# Side-chain swaps in a minibinder against a predicted Chloroflexota nucleotidyltransferase

The target was a predicted nucleotidyltransferase from Chloroflexota, possibly a single domain of that protein.

Target sequence: MDLHALRERLIAFFADQPDVAAAYLFGSVARGKATPRSDLDVAVLLAPAPSSPQEEWERREALSKALSRIVGRPVDVVILNRAPPLLCHQVLREGQRIYERDPETRIEFEVRVGKIYADLRPMWDFFDRILEQELEEGRLGELRRHDSGKASLAAKRGRLSKKRKG

Starting binder sequence: QFPFPEVSPGGSWRELMYYASEQQSMLQKLYIQLQATDDPDERKEIIEEIREGMKVFRKNVEKLAKR

In silico complex, binder last:
Amino acid sequence: MDLHALRERLIAFFADQPDVAAAYLFGSVARGKATPRSDLDVAVLLAPAPSSPQEEWERREALSKALSRIVGRPVDVVILNRAPPLLCHQVLREGQRIYERDPETRIEFEVRVGKIYADLRPMWDFFDRILEQELEEGRLGELRRHDSGKASLAAKRGRLSKKRKG
Amino acid sequence: QFPFPEVSPGGSWRELMYYASEQQSMLQKLYIQLQATDDPDERKEIIEEIREGMKVFRKNVEKLAKR
Repeated sequence: MDLHALRERLIAFFADQPDVAAAYLFGSVARGKATPRSDLDVAVLLAPAPSSPQEEWERREALSKALSRIVGRPVDVVILNRAPPLLCHQVLREGQRIYERDPETRIEFEVRVGKIYADLRPMWDFFDRILEQELEEGRLGELRRHDSGKASLAAKRGRLSKKRKG
Repeated sequence: QFPFPEVSPGGSWRELMYYASEQQSMLQKLYIQLQATDDPDERKEIIEEIREGMKVFRKNVEKLAKR
């Protein structure tokens, strides 16, 4: 698929959708790695946001069908308004914004996702340190077993419900 | 959350991302639990659960980064 022709078709389509505040390409197409059989991954930010999960599902399905006809291949659509923060973050980091009608709504969304991830940075840094320590121990510990006790920890799943800070 | 199986090949990007998002949510809960836990043995158990969950989470995120 010619990326320029694809973008022109998508822009024309979204211009006819008054509730689409912004739209993004992401996934393999956005990275230039798509094959003829790859799905197209599209994310949209709606204004106003869908008022219910059912309304969101209906809008997502309608957009998916319409875009698939225009593009000539399956299009997988994500509605960003209430999508998990990880999904939103990945779309913003790796995606390519191809359409914008409502800059204020789009900027507010992007700032909100950014704040969520700034608040999570200490957690991610800690997780990275934990994994780095194990990778180093794994390389050094070929003389020793690398994780002989792991099965017993799985059996202790019930302890996750014992927090007392509520 | 734990154990979290690796996602089968063939899922859509959207499905894989929602699954990975559930894993992230569980990892956040473990992190919060760790912050509220003082007992050294319990902390070690929570850290091991985080470590195992992160291994699976990274594998799933790598599948999403299709090249």

Every structure and every gain, loss or lack of effect described here was computed rather than measured.

(1) The binder swap Arg51Glu was predicted to destabilize the complex severely, leaving no reliable binding mode. In the binder's second helix, Arg51 had packed against target Ile130 and formed a salt bridge with target Glu134. Glutamate probably replaced that attraction with repulsion. The starting design remained the incumbent, the best design so far.

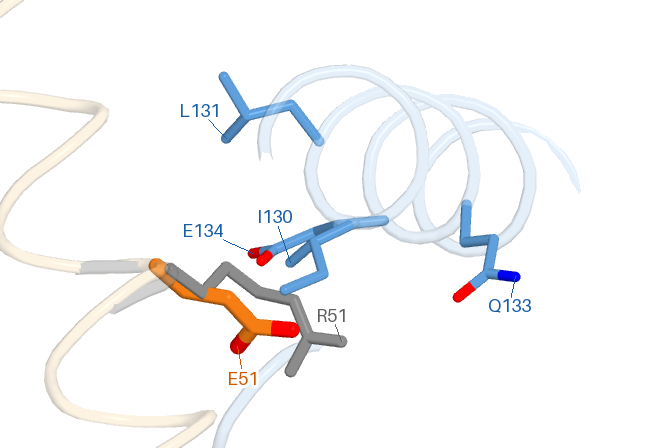
Arg51Glu laid onto the earlier pose near target Ile130 and Glu134, with the old side chain gray, the new one orange and target residues blue. Each close-up shows one of several predicted models, with close polar atoms joined by dashes; the text counts only contacts that most of the models share.

(2) Glu49Asp and Glu52Lys, both in the second helix, were predicted to be tolerated together. Neither residue at binder position 49 made lasting contact with the target. Glu52 had lain near the similarly charged target Glu134, but Lys52 found no stable partner, and removing the like-charge pairing brought no evident benefit. The incumbent stood.

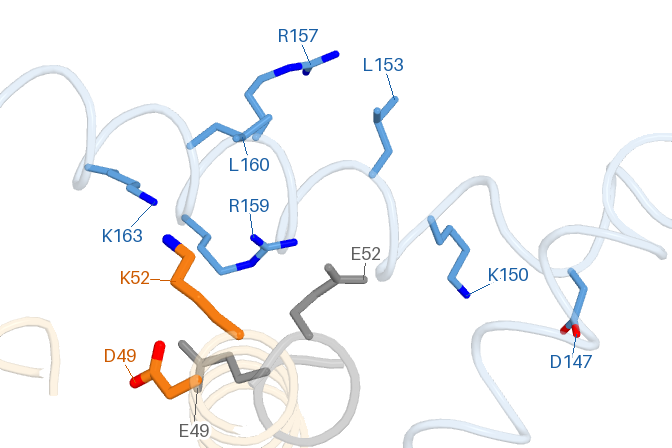
Glu52Lys and Glu49Asp, with target residues including Lys150, Arg157 and Lys163.

(3) Trp13Met was predicted to be neutral and was not kept. In the binder's first helix, Trp13 had rested on target Phe26, Asp41 and Leu87. Methionine lost only Leu87, suggesting that a flexible hydrophobic chain could cover this patch adequately without an aromatic ring.

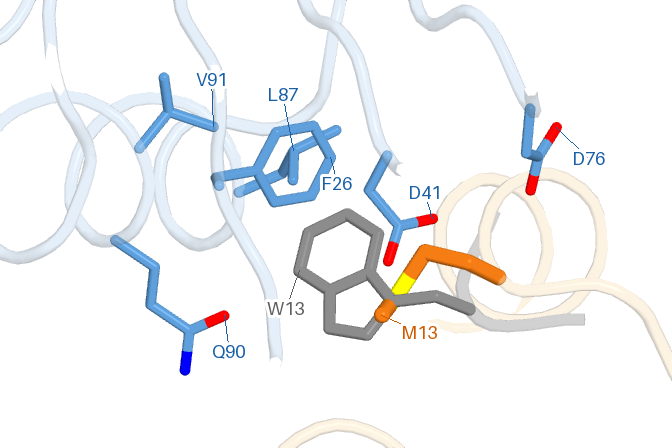
Trp13Met, with target Phe26, Asp41 and Leu87.

(4) The prediction for Arg14Lys was damaging, and the incumbent was retained. Arg14, in the first helix, had formed a salt bridge with target Asp76 and packed against target Val78 and Arg60. Lysine lost these interactions but stayed near the positive charge of Arg60, and the binder shifted. Charge alone seemed insufficient, perhaps because the site suited arginine's reach and broad guanidinium group.

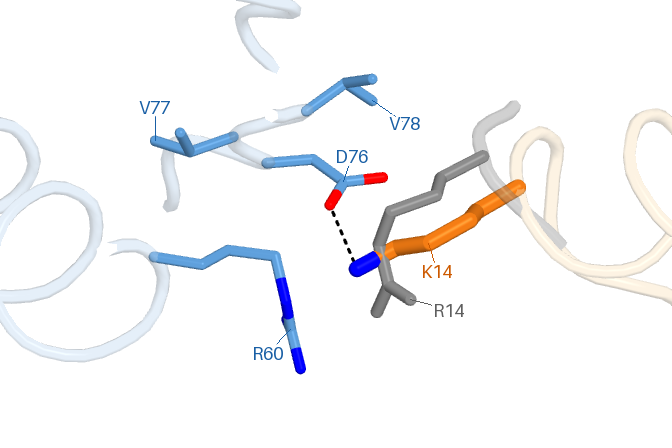
Arg14Lys, with target Arg60, Asp76 and Val78.

(5) Ala20Lys with Leu64Tyr was predicted to be highly damaging and was discarded. Ala20 in the first helix had only grazed target Leu86, as had Leu64 in the second helix with target Arg31. The variant could not be placed confidently. A charge beside hydrophobic Leu86 or a bulky ring near Arg31 might have been responsible, but the swaps were not tested separately.

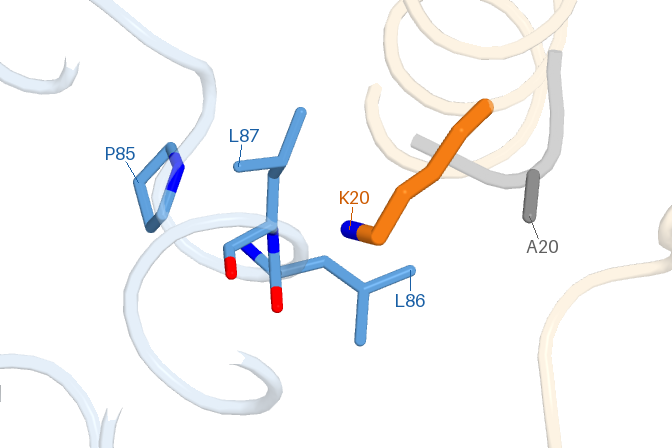
Ala20Lys laid onto the earlier pose, with target Pro85, Leu86 and Leu87.

(6) Together, Tyr31Phe and Arg51Asp were predicted to destabilize the complex greatly, so the incumbent stayed. Tyr31, in the first helix, had packed against target Met123, Phe126 and Phe127. Phenylalanine preserved its ring, whereas aspartate put an acid where Arg51 had paired with target Glu134. No dependable pose emerged. Design 1 made the charge reversal the likelier cause, although loss of the tyrosine hydroxyl could not be excluded.

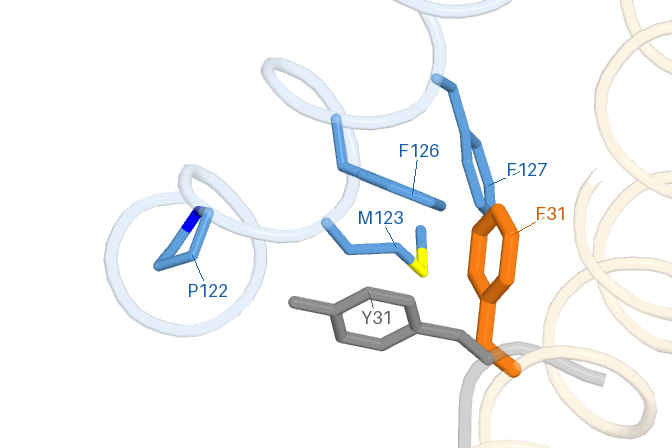
Tyr31Phe laid onto the earlier pose, with target Met123, Phe126 and Phe127.

(7) Met17Lys and Tyr18Phe were jointly predicted to be very damaging and were dropped. These first-helix neighbors had shared a largely hydrophobic patch, Met17 touching target Leu86, Leu87 and Gln90, and Tyr18 touching target Pro84 and Leu87. The variant's placement was uncertain. Burying a lysine charge against leucines was a plausible explanation, though neither swap was isolated.

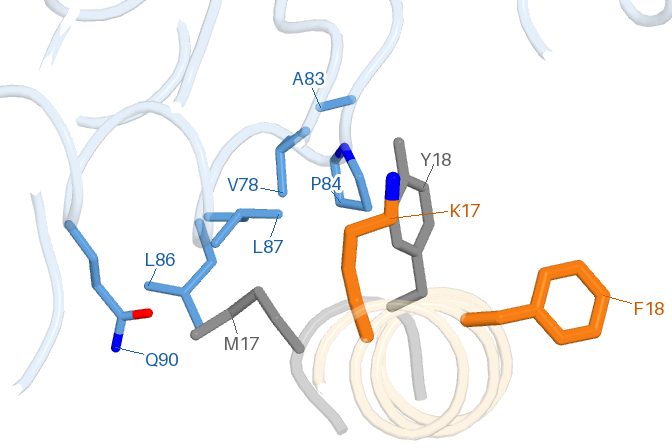
Met17Lys and Tyr18Phe, with target Pro84, Leu86, Leu87 and Gln90.

(8) Arg51Glu, now accompanied by Lys66Glu, was predicted to destabilize the complex and was not adopted. In a shifted pose, binder Glu51 still packed against target Ile130 and Glu134, but like charges replaced the salt bridge. Near the binder's C-terminus, position 66 lost its backbone hydrogen bond to target Arg31, while binder Trp13 gained contact with target Gly27. The contacts did not explain why the penalty was milder than for Arg51Glu alone.

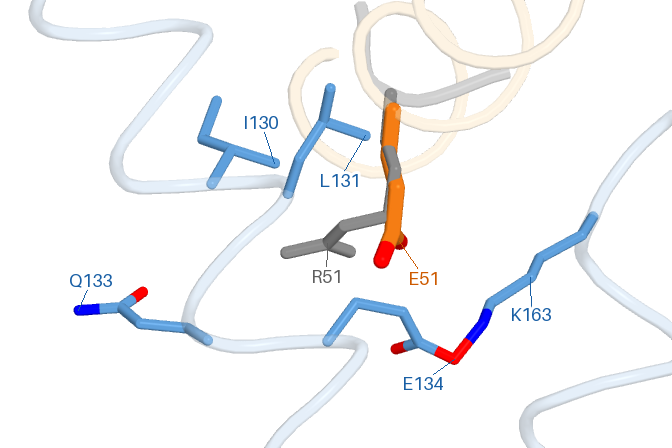
Arg51Glu, with target Ile130, Gln133 and Glu134.

(9) Met17Phe was predicted to be damaging, leaving the incumbent unchanged. The ring kept target Leu87 but exchanged Leu86 and Gln90 for Val78 and Ala83, and the binder moved. Binder Trp13 gained a backbone hydrogen bond to target Asp76, and binder Lys55 reached target Leu131, without compensating. Hydrophobicity was apparently not enough, and the site may have needed methionine's slim, flexible shape.

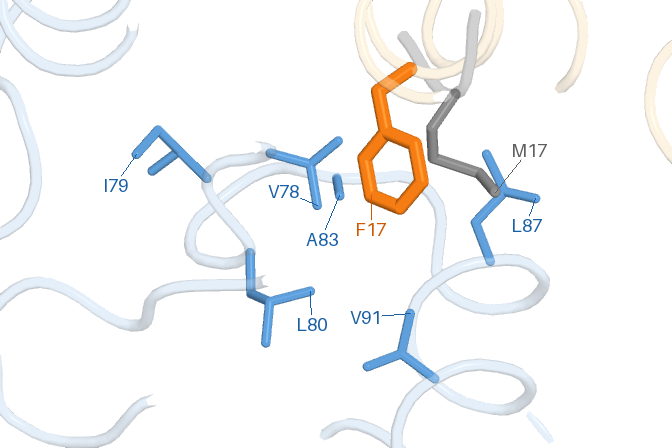
Met17Phe, with the old binder laid onto the new pose beside target Val78, Ala83 and Leu87.

(10) Val61Met was predicted to stabilize the complex and gave a new incumbent. In the second helix, valine had scarcely reached target Gln90, whereas methionine packed against both Gln90 and Leu86, probably filling space that the shorter chain left open. Binder Trp13 also gained target Val91, and binder Ile50 and Arg51 engaged target Ile130 through packing and a hydrogen bond to its backbone, respectively. The backbone hydrogen bond from binder Ala65 to target Arg31 was lost.

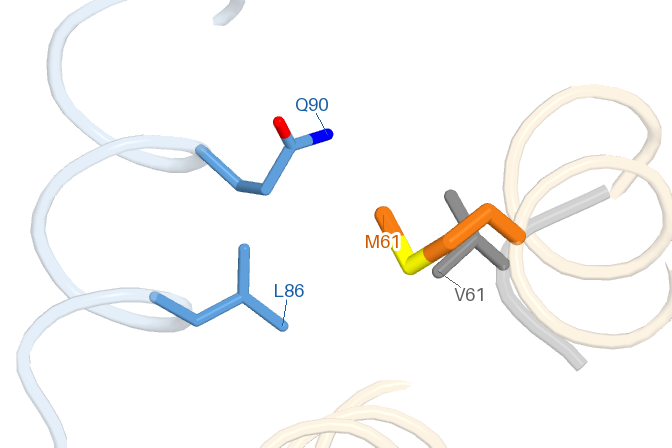
Val61Met, with target Leu86 and Gln90.

(11) Gln28Glu with Met54Leu was predicted to be advantageous, and both swaps joined Met61 in the incumbent. In the first helix, Glu28 touched target Leu120 as well as Met123, without forming a salt bridge. In the second, Leu54 kept target Phe127 and Leu131 and exchanged Trp124 for Ile130, which binder Ile47 ceased to touch. Branched leucine may have fitted this hydrophobic face more snugly, but the gain could not be assigned to either swap.

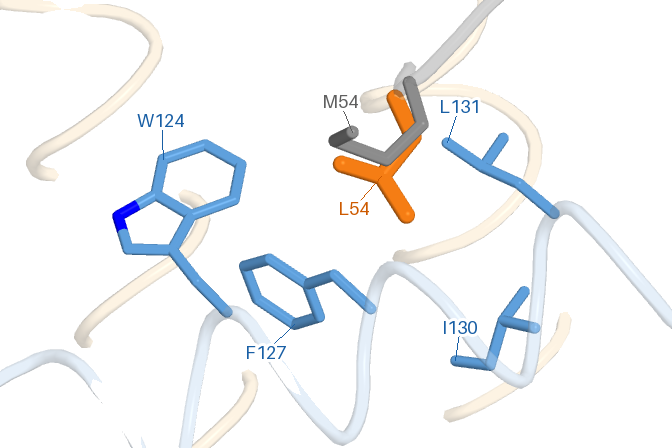
Met54Leu, with target Trp124, Phe127, Ile130 and Leu131.

(12) No appreciable change was predicted for Arg67Lys, which was not kept. The binder's terminal residue retained its backbone hydrogen bond to target Arg31 and added another to target Ser28. Binder Arg14 meanwhile traded a backbone hydrogen bond to target Asp76 for packing. Because position 67 interacted through backbone, its side chain probably mattered little.

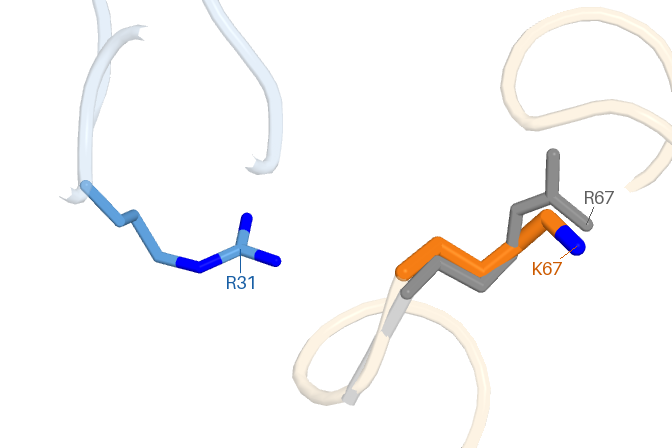
Arg67Lys, with target Arg31.

(13) The pair Leu34Tyr and Glu62Lys was predicted to be tolerated, without displacing the incumbent. Tyrosine packed against target Phe126 as leucine had, so the larger first-helix residue found no additional partner. Position 62, in the second helix, made no persistent target contact with either charge. Binder Ile47 regained target Ile130 to no evident advantage.

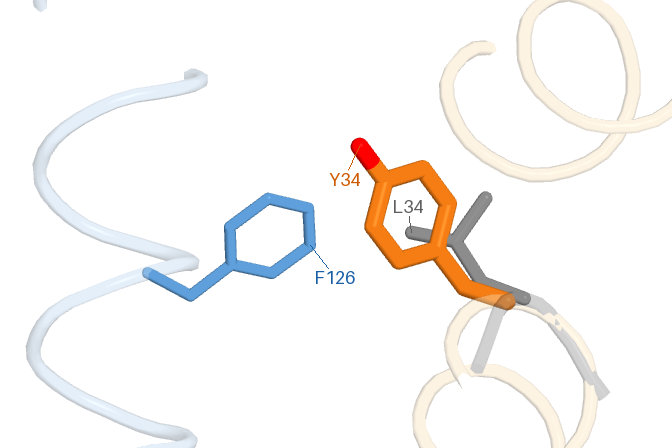
Leu34Tyr, with target Phe126.

(14) Lys29Ile was predicted to leave stability essentially unchanged and was set aside. Neither side chain at this first-helix position engaged the target, so the added hydrophobicity had no target surface to cover. Elsewhere, binder Leu54 picked up target Trp124, and binder Arg14 adjusted against target Asp76 as in design 12.

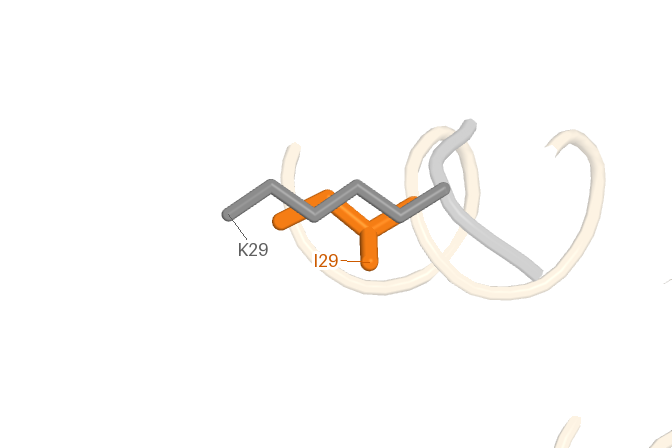
Lys29Ile, with no target residue near enough to be drawn.

(15) For Tyr31Ile, the prediction was severe destabilization of the complex, and the incumbent held. Binder Tyr31 had spanned target Met123, Phe126 and Phe127, whereas the variant had no trustworthy pose. Isoleucine is also hydrophobic, but its shorter, β-branched chain probably could not replace a flat ring against this aromatic surface.

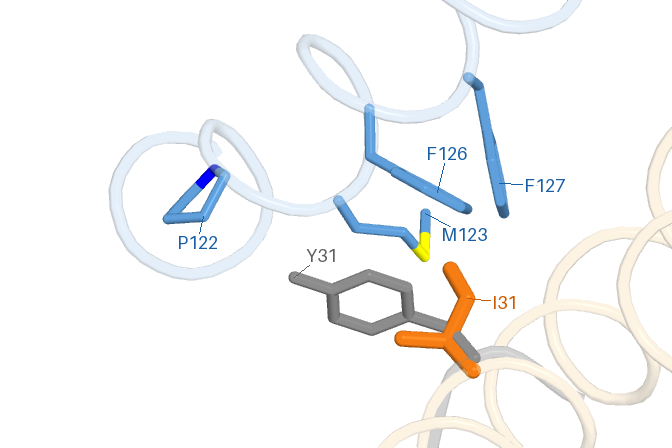
Tyr31Ile laid onto the earlier pose, with target Met123, Phe126 and Phe127.

(16) Tyr18Met was predicted to be tolerated but was not carried forward. Methionine kept target Pro84 and lost Leu87, while binder Ile47 recovered target Ile130. The ring at position 18 thus appeared dispensable, which fitted the suspicion that Met17Lys had been the more harmful swap in design 7.

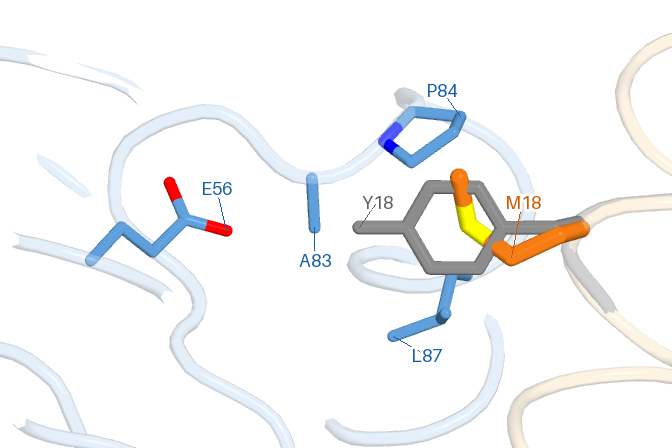
Tyr18Met, with target Pro84 and Leu87.

(17) Combining Arg14Trp with Tyr31Trp was predicted to be damaging, so neither was kept. Binder Trp14 packed broadly against target residues including Phe26, Val78 and Leu87, and hydrogen-bonded to Asp41 and the Asp76 backbone. However, the Asp76 salt bridge disappeared, and binder Trp13 lost Leu87. Binder Trp31 gained target Pro122 but lost Phe127, while binder Ile47 reached target Phe126. The added packing apparently did not repay the losses, though either swap could have been responsible.

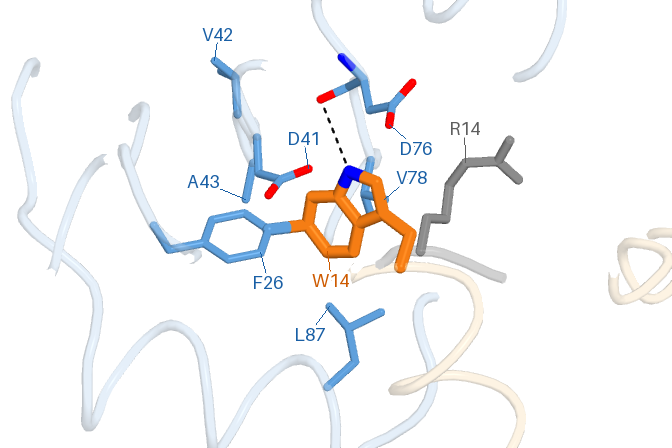
Arg14Trp, with target Phe26, Asp41, Asp76, Val78 and Leu87.

(18) Leu54Tyr was predicted to be neutral, and the incumbent was retained. Tyrosine kept target Phe127 and Leu131, exchanged Ile130 for Trp124, and hydrogen-bonded to target Asp128. Binder Ile47 took up Ile130, binder Lys55 touched Leu131, and binder Arg14 again adjusted against target Asp76. The site evidently had room for a ring, but the new polar contact brought no net benefit.

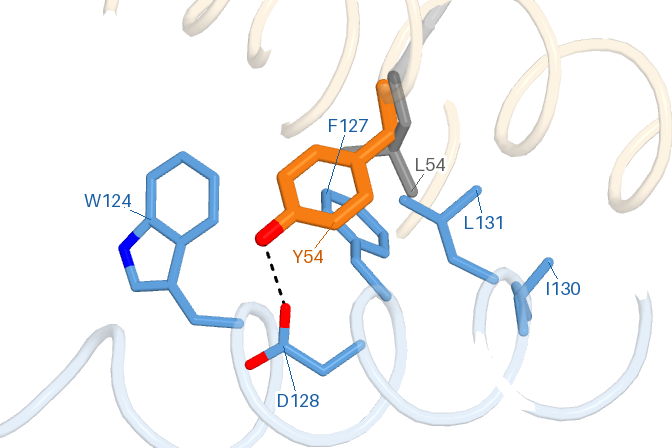
Leu54Tyr, with target Trp124, Phe127, Asp128 and Leu131.

The best design overall was design 11, which carried Gln28Glu, Met54Leu and Val61Met. It was predicted to form a much more stable complex than the starting design, and its interface was modelled with confidence.

Final binder sequence: QFPFPEVSPGGSWRELMYYASEQQSMLEKLYIQLQATDDPDERKEIIEEIREGLKVFRKNMEKLAKR

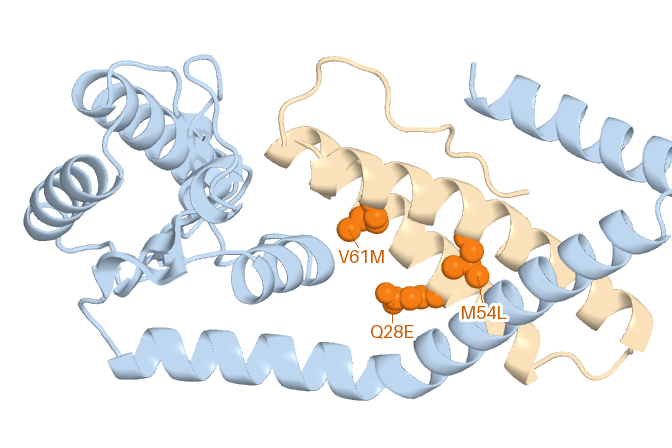
The whole final complex, with the target pale blue, the binder pale orange and side chains that differ from the start as orange spheres.

The predictions favored a binder that covered two hydrophobic regions of the target and paired arginines with the flanking acids. Around target Leu86, Leu87 and Gln90, they favored flexible methionines at binder positions 17 and 61. Along the target helix bearing Met123, Phe126, Phe127, Ile130 and Leu131, they favored tyrosine at binder position 31 and a sizeable nonpolar side chain at 54, where leucine and tyrosine performed alike. Binder Arg14 suited target Asp76, and binder Arg51 suited target Glu134. Binder Gln24, hydrogen-bonded to target Tyr117, and binder Phe57, against target Leu86 and Trp124, also contributed to the modelled interface but were never varied.

The predictions disfavored acids at binder position 51, lysine at 14, phenylalanine at 17 and isoleucine at 31. Paired swaps also argued, less directly, against lysine at 17 or 20 beside the target's leucines. Binder positions 13, 18, 34 and 67 accepted the alternatives tried, and swaps at 29, 49, 52 and 62, which lacked steady packing against the target, offered no predicted gain.